The target is YphF, an ABC transporter periplasmic binding protein from Bacillaceae; the sequence used here may be one domain of it.

Target sequence: MTLKKLLLLTFALFLLTGCLYPDEQKAENQVPYKEQILSVQHAVVQYRLENQALPVQQREAETNVFQQNVVNFQKLIPKYLQQPPGNSFESGGIFQYVLVNVEEDPQVKLIDLTMTRGIQEFQRAVNEYRRKNRFAPVQEVVATGVFLLDHEKLNLKEQPTVKSPFHPDHRLPLFIDGDGQVIVDYTIDIIYALNKFEHSYSEGDDVRGILIDNFLFIPAYSVPYTLEEGMVVFSGR

The starting binder, a 73-residue minibinder: MSKEEKKIFKELKKTLKEMVENIDKYSKEEIKEILEFYVKVLGVGFLLKDVIEGIDELSKEELKEIFKEIIKL

Predicted starting complex, target first:
Amino acid sequence: MTLKKLLLLTFALFLLTGCLYPDEQKAENQVPYKEQILSVQHAVVQYRLENQALPVQQREAETNVFQQNVVNFQKLIPKYLQQPPGNSFESGGIFQYVLVNVEEDPQVKLIDLTMTRGIQEFQRAVNEYRRKNRFAPVQEVVATGVFLLDHEKLNLKEQPTVKSPFHPDHRLPLFIDGDGQVIVDYTIDIIYALNKFEHSYSEGDDVRGILIDNFLFIPAYSVPYTLEEGMVVFSGR
Amino acid sequence: MSKEEKKIFKELKKTLKEMVENIDKYSKEEIKEILEFYVKVLGVGFLLKDVIEGIDELSKEELKEIFKEIIKL
Repeated sequence: MTLKKLLLLTFALFLLTGCLYPDEQKAENQVPYKEQILSVQHAVVQYRLENQALPVQQREAETNVFQQNVVNFQKLIPKYLQQPPGNSFESGGIFQYVLVNVEEDPQVKLIDLTMTRGIQEFQRAVNEYRRKNRFAPVQEVVATGVFLLDHEKLNLKEQPTVKSPFHPDHRLPLFIDGDGQVIVDYTIDIIYALNKFEHSYSEGDDVRGILIDNFLFIPAYSVPYTLEEGMVVFSGR
Repeated sequence: MSKEEKKIFKELKKTLKEMVENIDKYSKEEIKEILEFYVKVLGVGFLLKDVIEGIDELSKEELKEIFKEIIKL
């Protein structure tokens, strides 16, 4: 065996070790696969048919509407599903599996948990400022119960945003609601979806449905939106 | 905000402007009662809640500065 052939063989072995990269942080655990959603969907349907109940976690009172029905994989395993999806939080992934439309036709959707860190960091900064100063540093009342804060008073270099789960080029502003909780402004995603997909929404409808109906995700940490004179606005809740 | 809420918010700003100009004429108890009324009527408790809860720990000068920020909204 020539020296060149030995070097090529050892180089090839180094390439193979890269493919054995272990971890729940593998790229595949950070990607939503339709097949994994459909597998969980089928398991939920079968569980409901046999048990006359939903396979969901016990939730606290006043749980946000999108977090009321988190899938409980322990109820599905092993009879309906062999294991939680590799991209699920339970498997070390970044997605929480939830059910929507539970009274009529329960549908599996995802919450992208990568936004949660940014939300929690902003919430902590807001709570600390309010505790020290006995005042929230409101810069603007965007709508009833929706407040923009002065990020400079919170010692932040720029207005806090999170990456959209609905569009790769969208960053979503963080606001505060009337209860002092961080919320995510999905306006740009809703406008995008309303222009892209057929719909018949009118004034008074909660237009977050355009995201729920057309994507794998739900708009976590949101408040309701409606149409007013053709414009997407917060509903005032 | 609704039409009614906008009208009441305008009245809150007017009341805050008057209190800023005349803060020494009001006790903290009177200021607290006025703010509590607006929390019940407006549902903007986030703007006023911290002030109400901490009013005994705030000087009248600090109250004036907070009210000036709310007036700007």

The site ran from the target's helical Arg130, through a loop carrying Arg134 and Phe135, to Val138, Val141, Thr144 and Phe147. Lys153 and the stretch from Ile176 to Gly180 also contributed. The binder met this surface mainly with its third and fourth helices and its two ends. All structures and effects described here came from computation, and none was measured in an experiment. Every swap was made in the binder, on the best design so far.

## Trial 1

Ile31Leu, Glu69Leu and Leu73Ile together were expected to reduce affinity. Binder Glu69 had lain against the target's Phe135 and formed a salt bridge with its Lys153, which leucine cannot do. Leu73 had covered target residues Val138 to Val141, while Ile31 had no steady contact. The variant could not be placed reliably on the target, so the lost charge pair was only a possible cause.

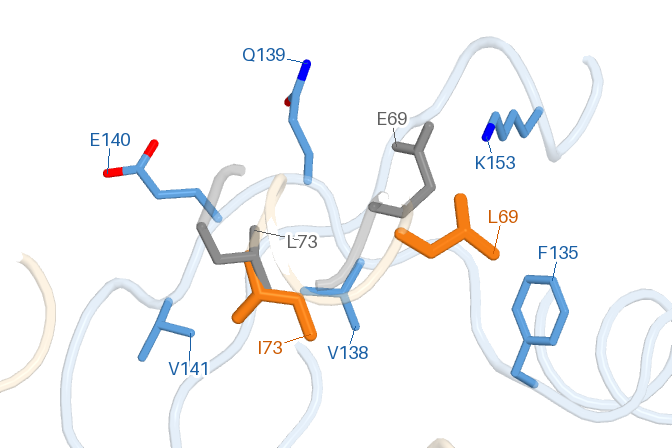
Leu73Ile and Glu69Leu near target Phe135, Val138 and Lys153, with old side chains gray, new ones orange and target residues blue. Only one of the repeated predictions is pictured each time, with dashes for its possible hydrogen bonds; the text counts only contacts that most of the models share.

## Trial 2

Glu5Asn, Asp50Glu and Glu57Asp were expected to hurt binding. Binder Glu5 had hydrogen-bonded to target Thr144, Asp50 had formed a salt bridge with target Arg130, and Glu57 had only grazed target Arg134. Glutamate at 50 kept the charge but lengthened its reach, perhaps spoiling the pairing. No dependable pose emerged to check this.

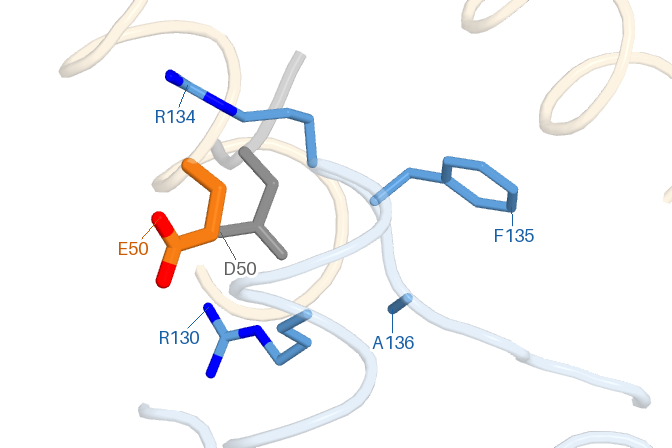
Asp50Glu beside target Arg130 and Arg134.

## Trial 3

A drop in affinity was expected from Leu47Arg, Asp50Glu and Leu73Tyr. Binder Leu47 had rested on the target's Val138 and Phe147, a nonpolar surface that would offer little to a charged arginine. The variant's placement was uncertain, and the longer acid at 50 or the bulkier ring at 73 could also have contributed.

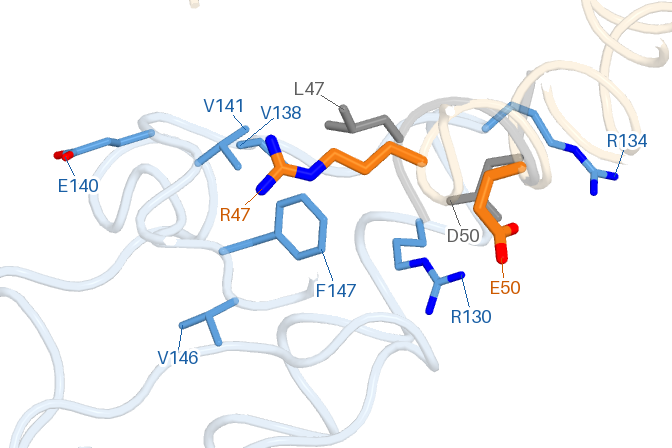
Leu47Arg and Asp50Glu near target Arg130, Val138 and Phe147, with the variant laid onto the earlier pose.

## Trial 4

Phe46Ala, Ile66Leu and Leu73Ile were also expected to hurt. Binder Phe46 had nestled among the target's Arg130, Ala136, Val138, Phe147, Ile176, Gly178 and Gly180. Alanine would leave most of that space empty, a plausible reason why no convincing complex was predicted. The other swaps changed branching, including at Ile66, which had touched target Phe135.

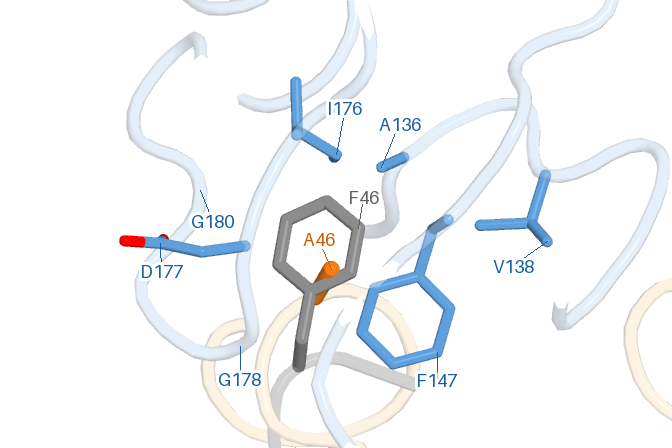
Phe46Ala among target Ala136, Val138, Phe147 and Ile176.

## Trial 5

With Glu5Asp, Leu47Phe and Glu57Ile, affinity was expected to fall. Phenylalanine kept position 47 hydrophobic, but its rigid ring may have fitted poorly where leucine had met target Val138 and Phe147. The binder also shortened its acid near target Thr144 and lost one near target Arg134. Without a trustworthy pose, these effects could not be separated.

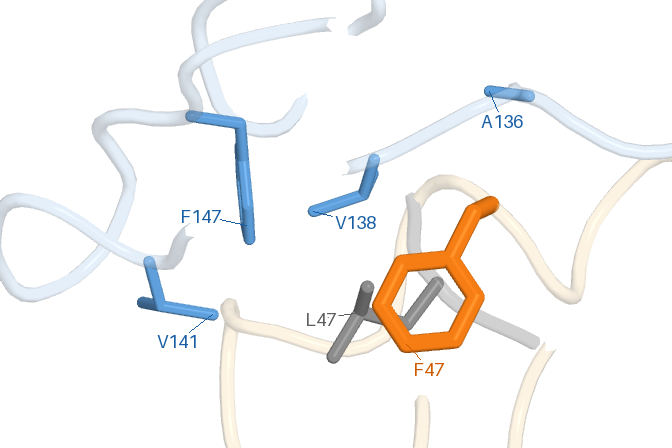
Leu47Phe facing target Val138 and Phe147.

## Trial 6

Phe46Met, Leu47Phe and Leu73Ala were expected to reduce affinity. Both binder residues touching target Phe147 changed shape, and alanine removed most of the side chain near target Val138 to Val141. The binding position was left unresolved. One inference was that hydrophobic character alone did not suffice at 46 and 47.

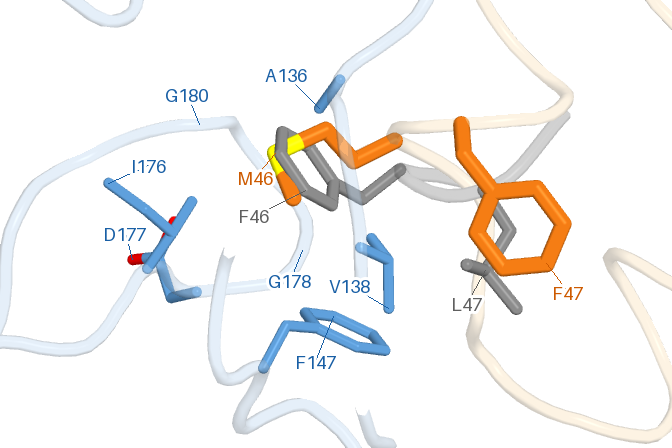
Phe46Met and Leu47Phe near target Val138, Phe147 and Ile176.

## Trial 7

Lys49Arg and Glu69Tyr were expected to enhance affinity. Binder Lys49 had made no steady contact, whereas arginine hydrogen-bonded to the backbone of target Gly178. Tyrosine at 69 gave up the salt bridge but lay against the target's Phe135, Pro137, Val138 and Lys153, and hydrogen-bonded to the Val138 backbone. Binder Asp50 also gained contact with Phe135.

A ring with a polar tip suits such a partly nonpolar surface, and arginine's guanidinium is a good donor to backbone carbonyls. Either swap could have driven the gain, and both were carried forward.

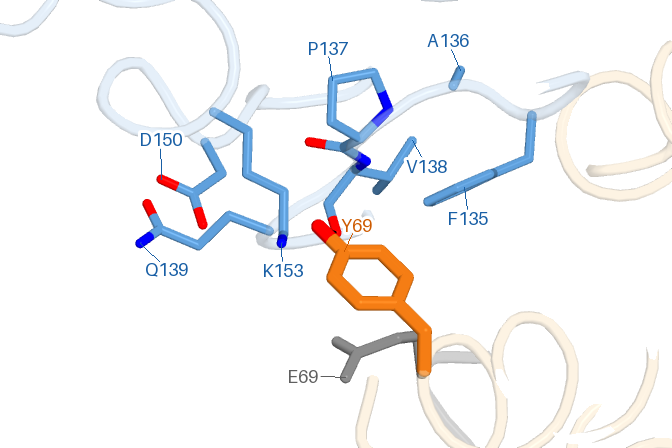
Glu69Tyr beside target Phe135, Pro137, Val138 and Lys153.

## Trial 8

Leu47Phe, Val51Ile and Leu73Tyr were expected to hurt binding badly. Binder Val51 had bonded backbone to backbone with target Arg134, which isoleucine could in principle still do. All three side chains grew, so crowding, particularly around target Val138, was a possible explanation. The modelled complex was too uncertain to show it.

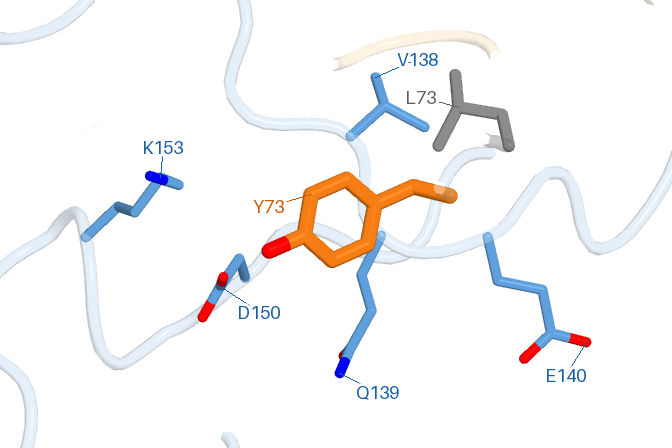
Leu73Tyr near target Val138, Gln139 and Glu140.

## Trial 9

A large loss of affinity was expected for Phe46Leu, Leu47Ala and Glu57Phe. The first two shrank the binder's cover over target Val138 and Phe147. The third removed a salt bridge that Glu57 made with target Arg134 in the best design so far. Either loss might explain why the variant found no reliable position.

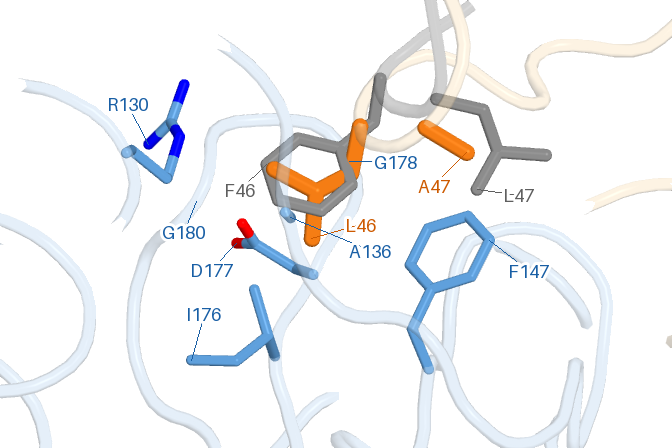
Phe46Leu and Leu47Ala near target Ala136, Phe147 and Ile176.

## Trial 10

Phe46His, Arg49His and Ile66Leu were expected to reduce affinity sharply. Histidine kept a ring at 46, but a smaller, polar one, probably less suited to the target's Phe147 and Ile176. At 49 it would lack arginine's reach toward target Gly178, and leucine at 66 altered the shape facing target Phe135. No credible pose was available to test these ideas.

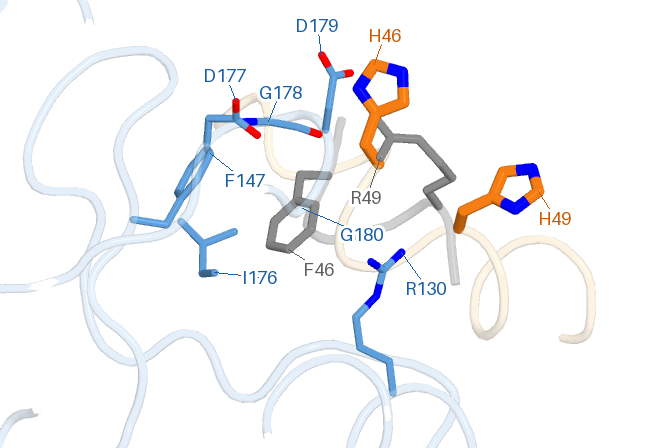
Phe46His and Arg49His near target Phe147, Ile176 and Gly178.

## Trial 11

Phe46Ala, Leu47Arg and Arg49Glu were expected to hurt greatly, and the complex could not be modelled with confidence. The binder lost both hydrophobic side chains over target Phe147. Glutamate could not replace arginine as a donor to the target's Gly178 backbone, and might also have been repelled by target Asp177 and Asp179.

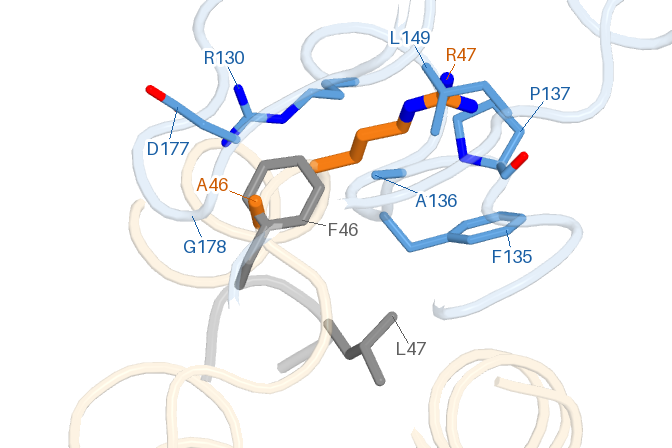
Phe46Ala and Leu47Arg with target Arg130, Ala136 and Gly178, the variant laid onto the earlier pose.

## Trial 12

For Glu5Asp, Val51Pro and Tyr69Glu, the expectation was much lower affinity. Returning to glutamate removed the binder's ring from target Phe135 and Pro137. Proline, which lacks an amide hydrogen and strains helices, could have disturbed the backbone bond between position 51 and target Arg134. With the pose in doubt, neither cause was established.

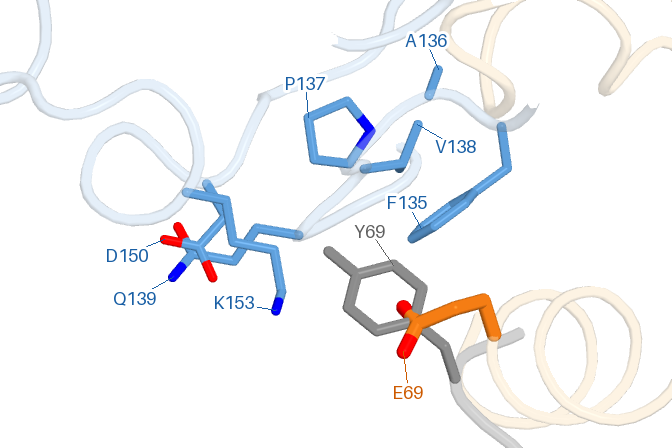
Tyr69Glu near target Phe135, Pro137 and Lys153, with the variant laid onto the earlier pose.

## Trial 13

Arg49Tyr, Glu57Gln and Leu73Phe were expected to reduce affinity severely. The binder lost the arginine that reached target Gly178 and the charge that paired with target Arg134, while gaining bulk beside target Val138 and Gln139. These changes may have added up, though the prediction settled on no clear arrangement.

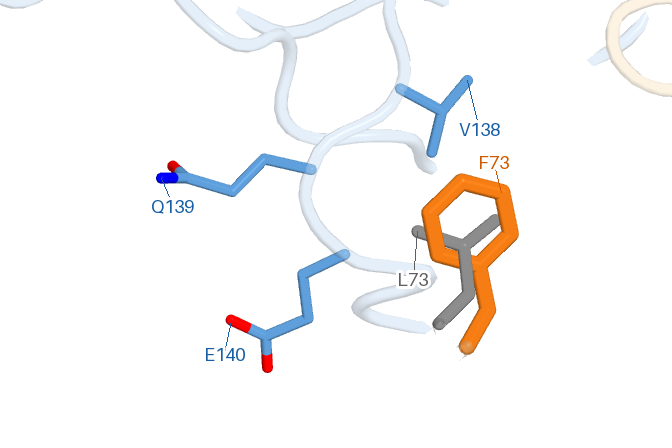
Leu73Phe near target Val138, Gln139 and Glu140.

## Trial 14

Glu5Asp, Leu42Lys and Leu58Ser were expected to enhance affinity greatly. Binder Leu42 had made no steady contact. Lysine lay against target Thr144 and Arg237 and hydrogen-bonded to the backbone of Gly236 and Arg237, at the target's C-terminus. Asp5 kept the hydrogen bond to Thr144, while Ser58 only brushed target Arg134, where leucine had rested.

Elsewhere, binder Met1 and Phe9 gained contact with target Ala143 and Val141, respectively. Binder Val44 left target Phe147, and Glu57 exchanged its salt bridge to Arg134 for simple contact. The long, charged lysine was a plausible source of the gain, but no variant isolated it. All three swaps were kept, including Glu5Asp, which had appeared in losing sets in trials 5 and 12.

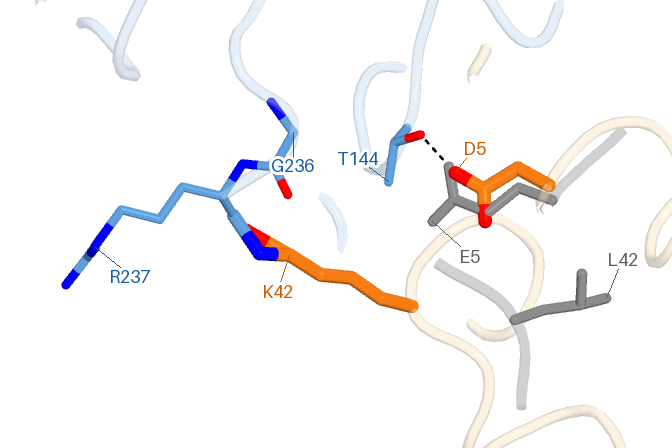
Leu42Lys and Glu5Asp near target Thr144, Gly236 and Arg237, with the old binder laid onto the new pose.

## Trial 15

Ser2Arg, Glu57Ser and Leu73Phe were expected to hurt considerably. Binder residue 2, previously just grazing target Thr144, gained a hydrogen bond to the backbone of target Ser235. However, Ser57 nearly lost touch with target Arg134, and Phe73 kept target Val138 but lost Gln139. The new bond apparently did not compensate, though these modest changes did not fully explain so large a loss.

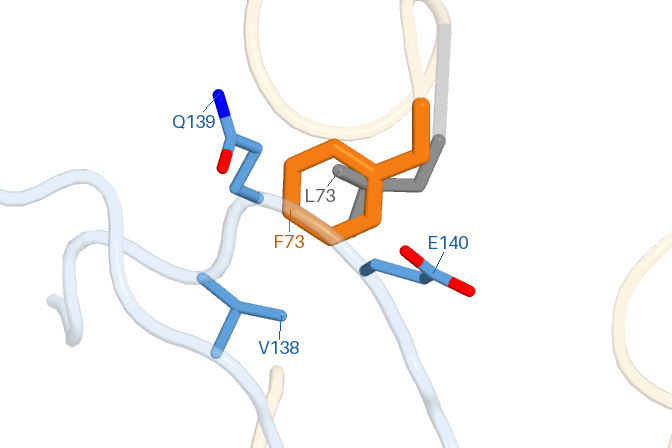
Leu73Phe alongside target Val138 and Gln139.

## Trial 16

Phe37Tyr, Gly43Ser and Leu73Gln were expected to help binding. Neither residue at binder position 37 held a steady contact, and Ser43, like glycine, only skimmed the target. Gln73 kept contact with target Gln139 but left Val138; a polar side chain may have suited this end of the chain.

Binder Met1 gained a backbone hydrogen bond with target Val142, Asp5 one with the backbone of target Thr144, and Val51 a contact with target Phe135. Meanwhile, binder Met1, Lys42 and Glu57 lost contact with target Ala143, Arg237 and Arg134, respectively. The benefit may thus have come from a subtle reseating. All three swaps were carried forward.

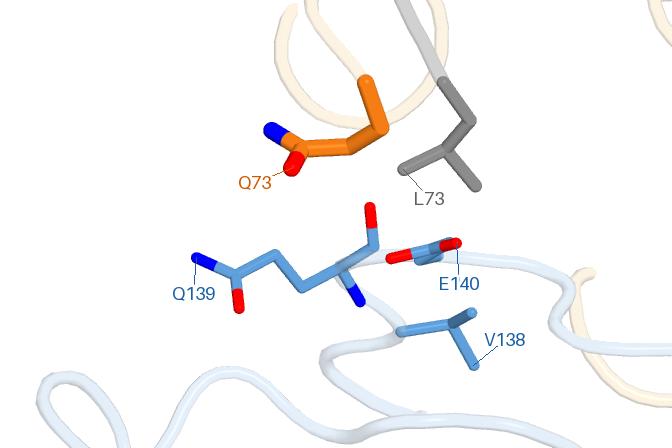
Leu73Gln near target Val138, Gln139 and Glu140.

## Trial 17

Affinity was expected to drop steeply with Leu47Phe, Arg49Pro and Glu62Asp, and no firm pose was found. Proline removed the binder side chain bonded to target Gly178 and probably distorted the third helix, although it also relieved a close approach of like charges with target Arg130. The shorter acid at 62 might have missed its salt bridge to target Arg134. Phenylalanine at 47 again belonged to a losing set.

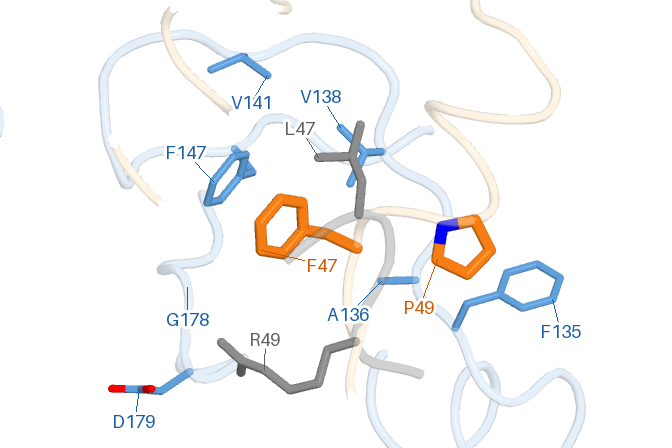
Leu47Phe and Arg49Pro near target Val138, Phe147 and Gly178.

## Trial 18

Lys42Asp, Val51Leu and Glu57Asp were expected to reduce affinity. Binder Lys42 had rested against target Thr144, whereas aspartate made only glancing contacts. Leu51 preserved valine's contacts with target Arg134 and Phe135, and Asp57 made fuller contact with Arg134. The shorter, oppositely charged residue at 42 was therefore the likeliest cause.

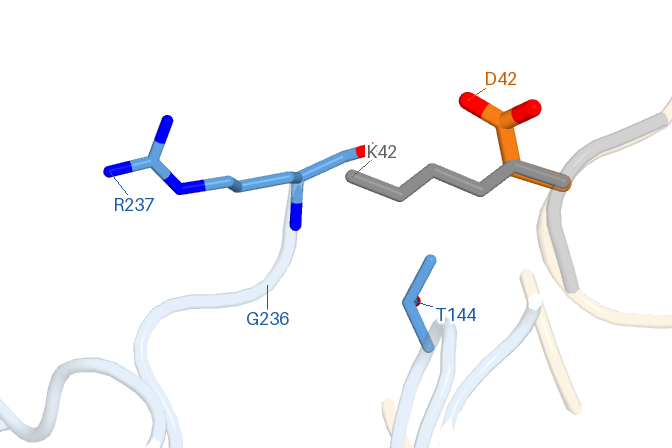
Lys42Asp near target Thr144, Gly236 and Arg237.

## What the predictions favored

The best design overall came from trial 16, with a confidently modelled interface and much higher expected affinity than the start. It carried Glu5Asp, Phe37Tyr, Leu42Lys, Gly43Ser, Lys49Arg, Leu58Ser, Glu69Tyr and Leu73Gln.

Final sequence: MSKEDKKIFKELKKTLKEMVENIDKYSKEEIKEILEYYVKVKSVGFLLRDVIEGIDESSKEELKEIFKYIIKQ

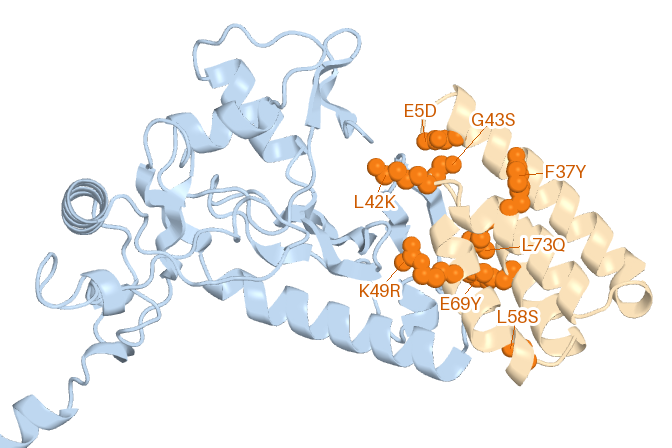
The whole final complex, with the target pale blue, the binder pale orange and side chains that differ from the start as orange spheres.

Because swaps always came in groups, each preference was an inference. The predictions favored a hydrophobic center of binder Phe46 and Leu47 over target Val138 and Phe147, with the phenylalanine also reaching Ile176. Around target Phe135 they favored binder Val51, Ile66 and Tyr69, whose hydrogen-bond partner in the final model was target Asp150. Binder Met1 and Phe9 covered target Val141.

At the rim, they favored acids at binder positions 50 and 62 for target Arg130 and Arg134, and arginine at 49 for the Gly178 backbone. Lysine at 42 and aspartate at 5 suited target Thr144, and glutamine at 73 suited target Gln139.

The changes to avoid, by these predictions, were smaller or polar residues at binder position 46, alanine, arginine or phenylalanine at 47, proline in the third helix, an acid at 42, and aromatic rings at 73.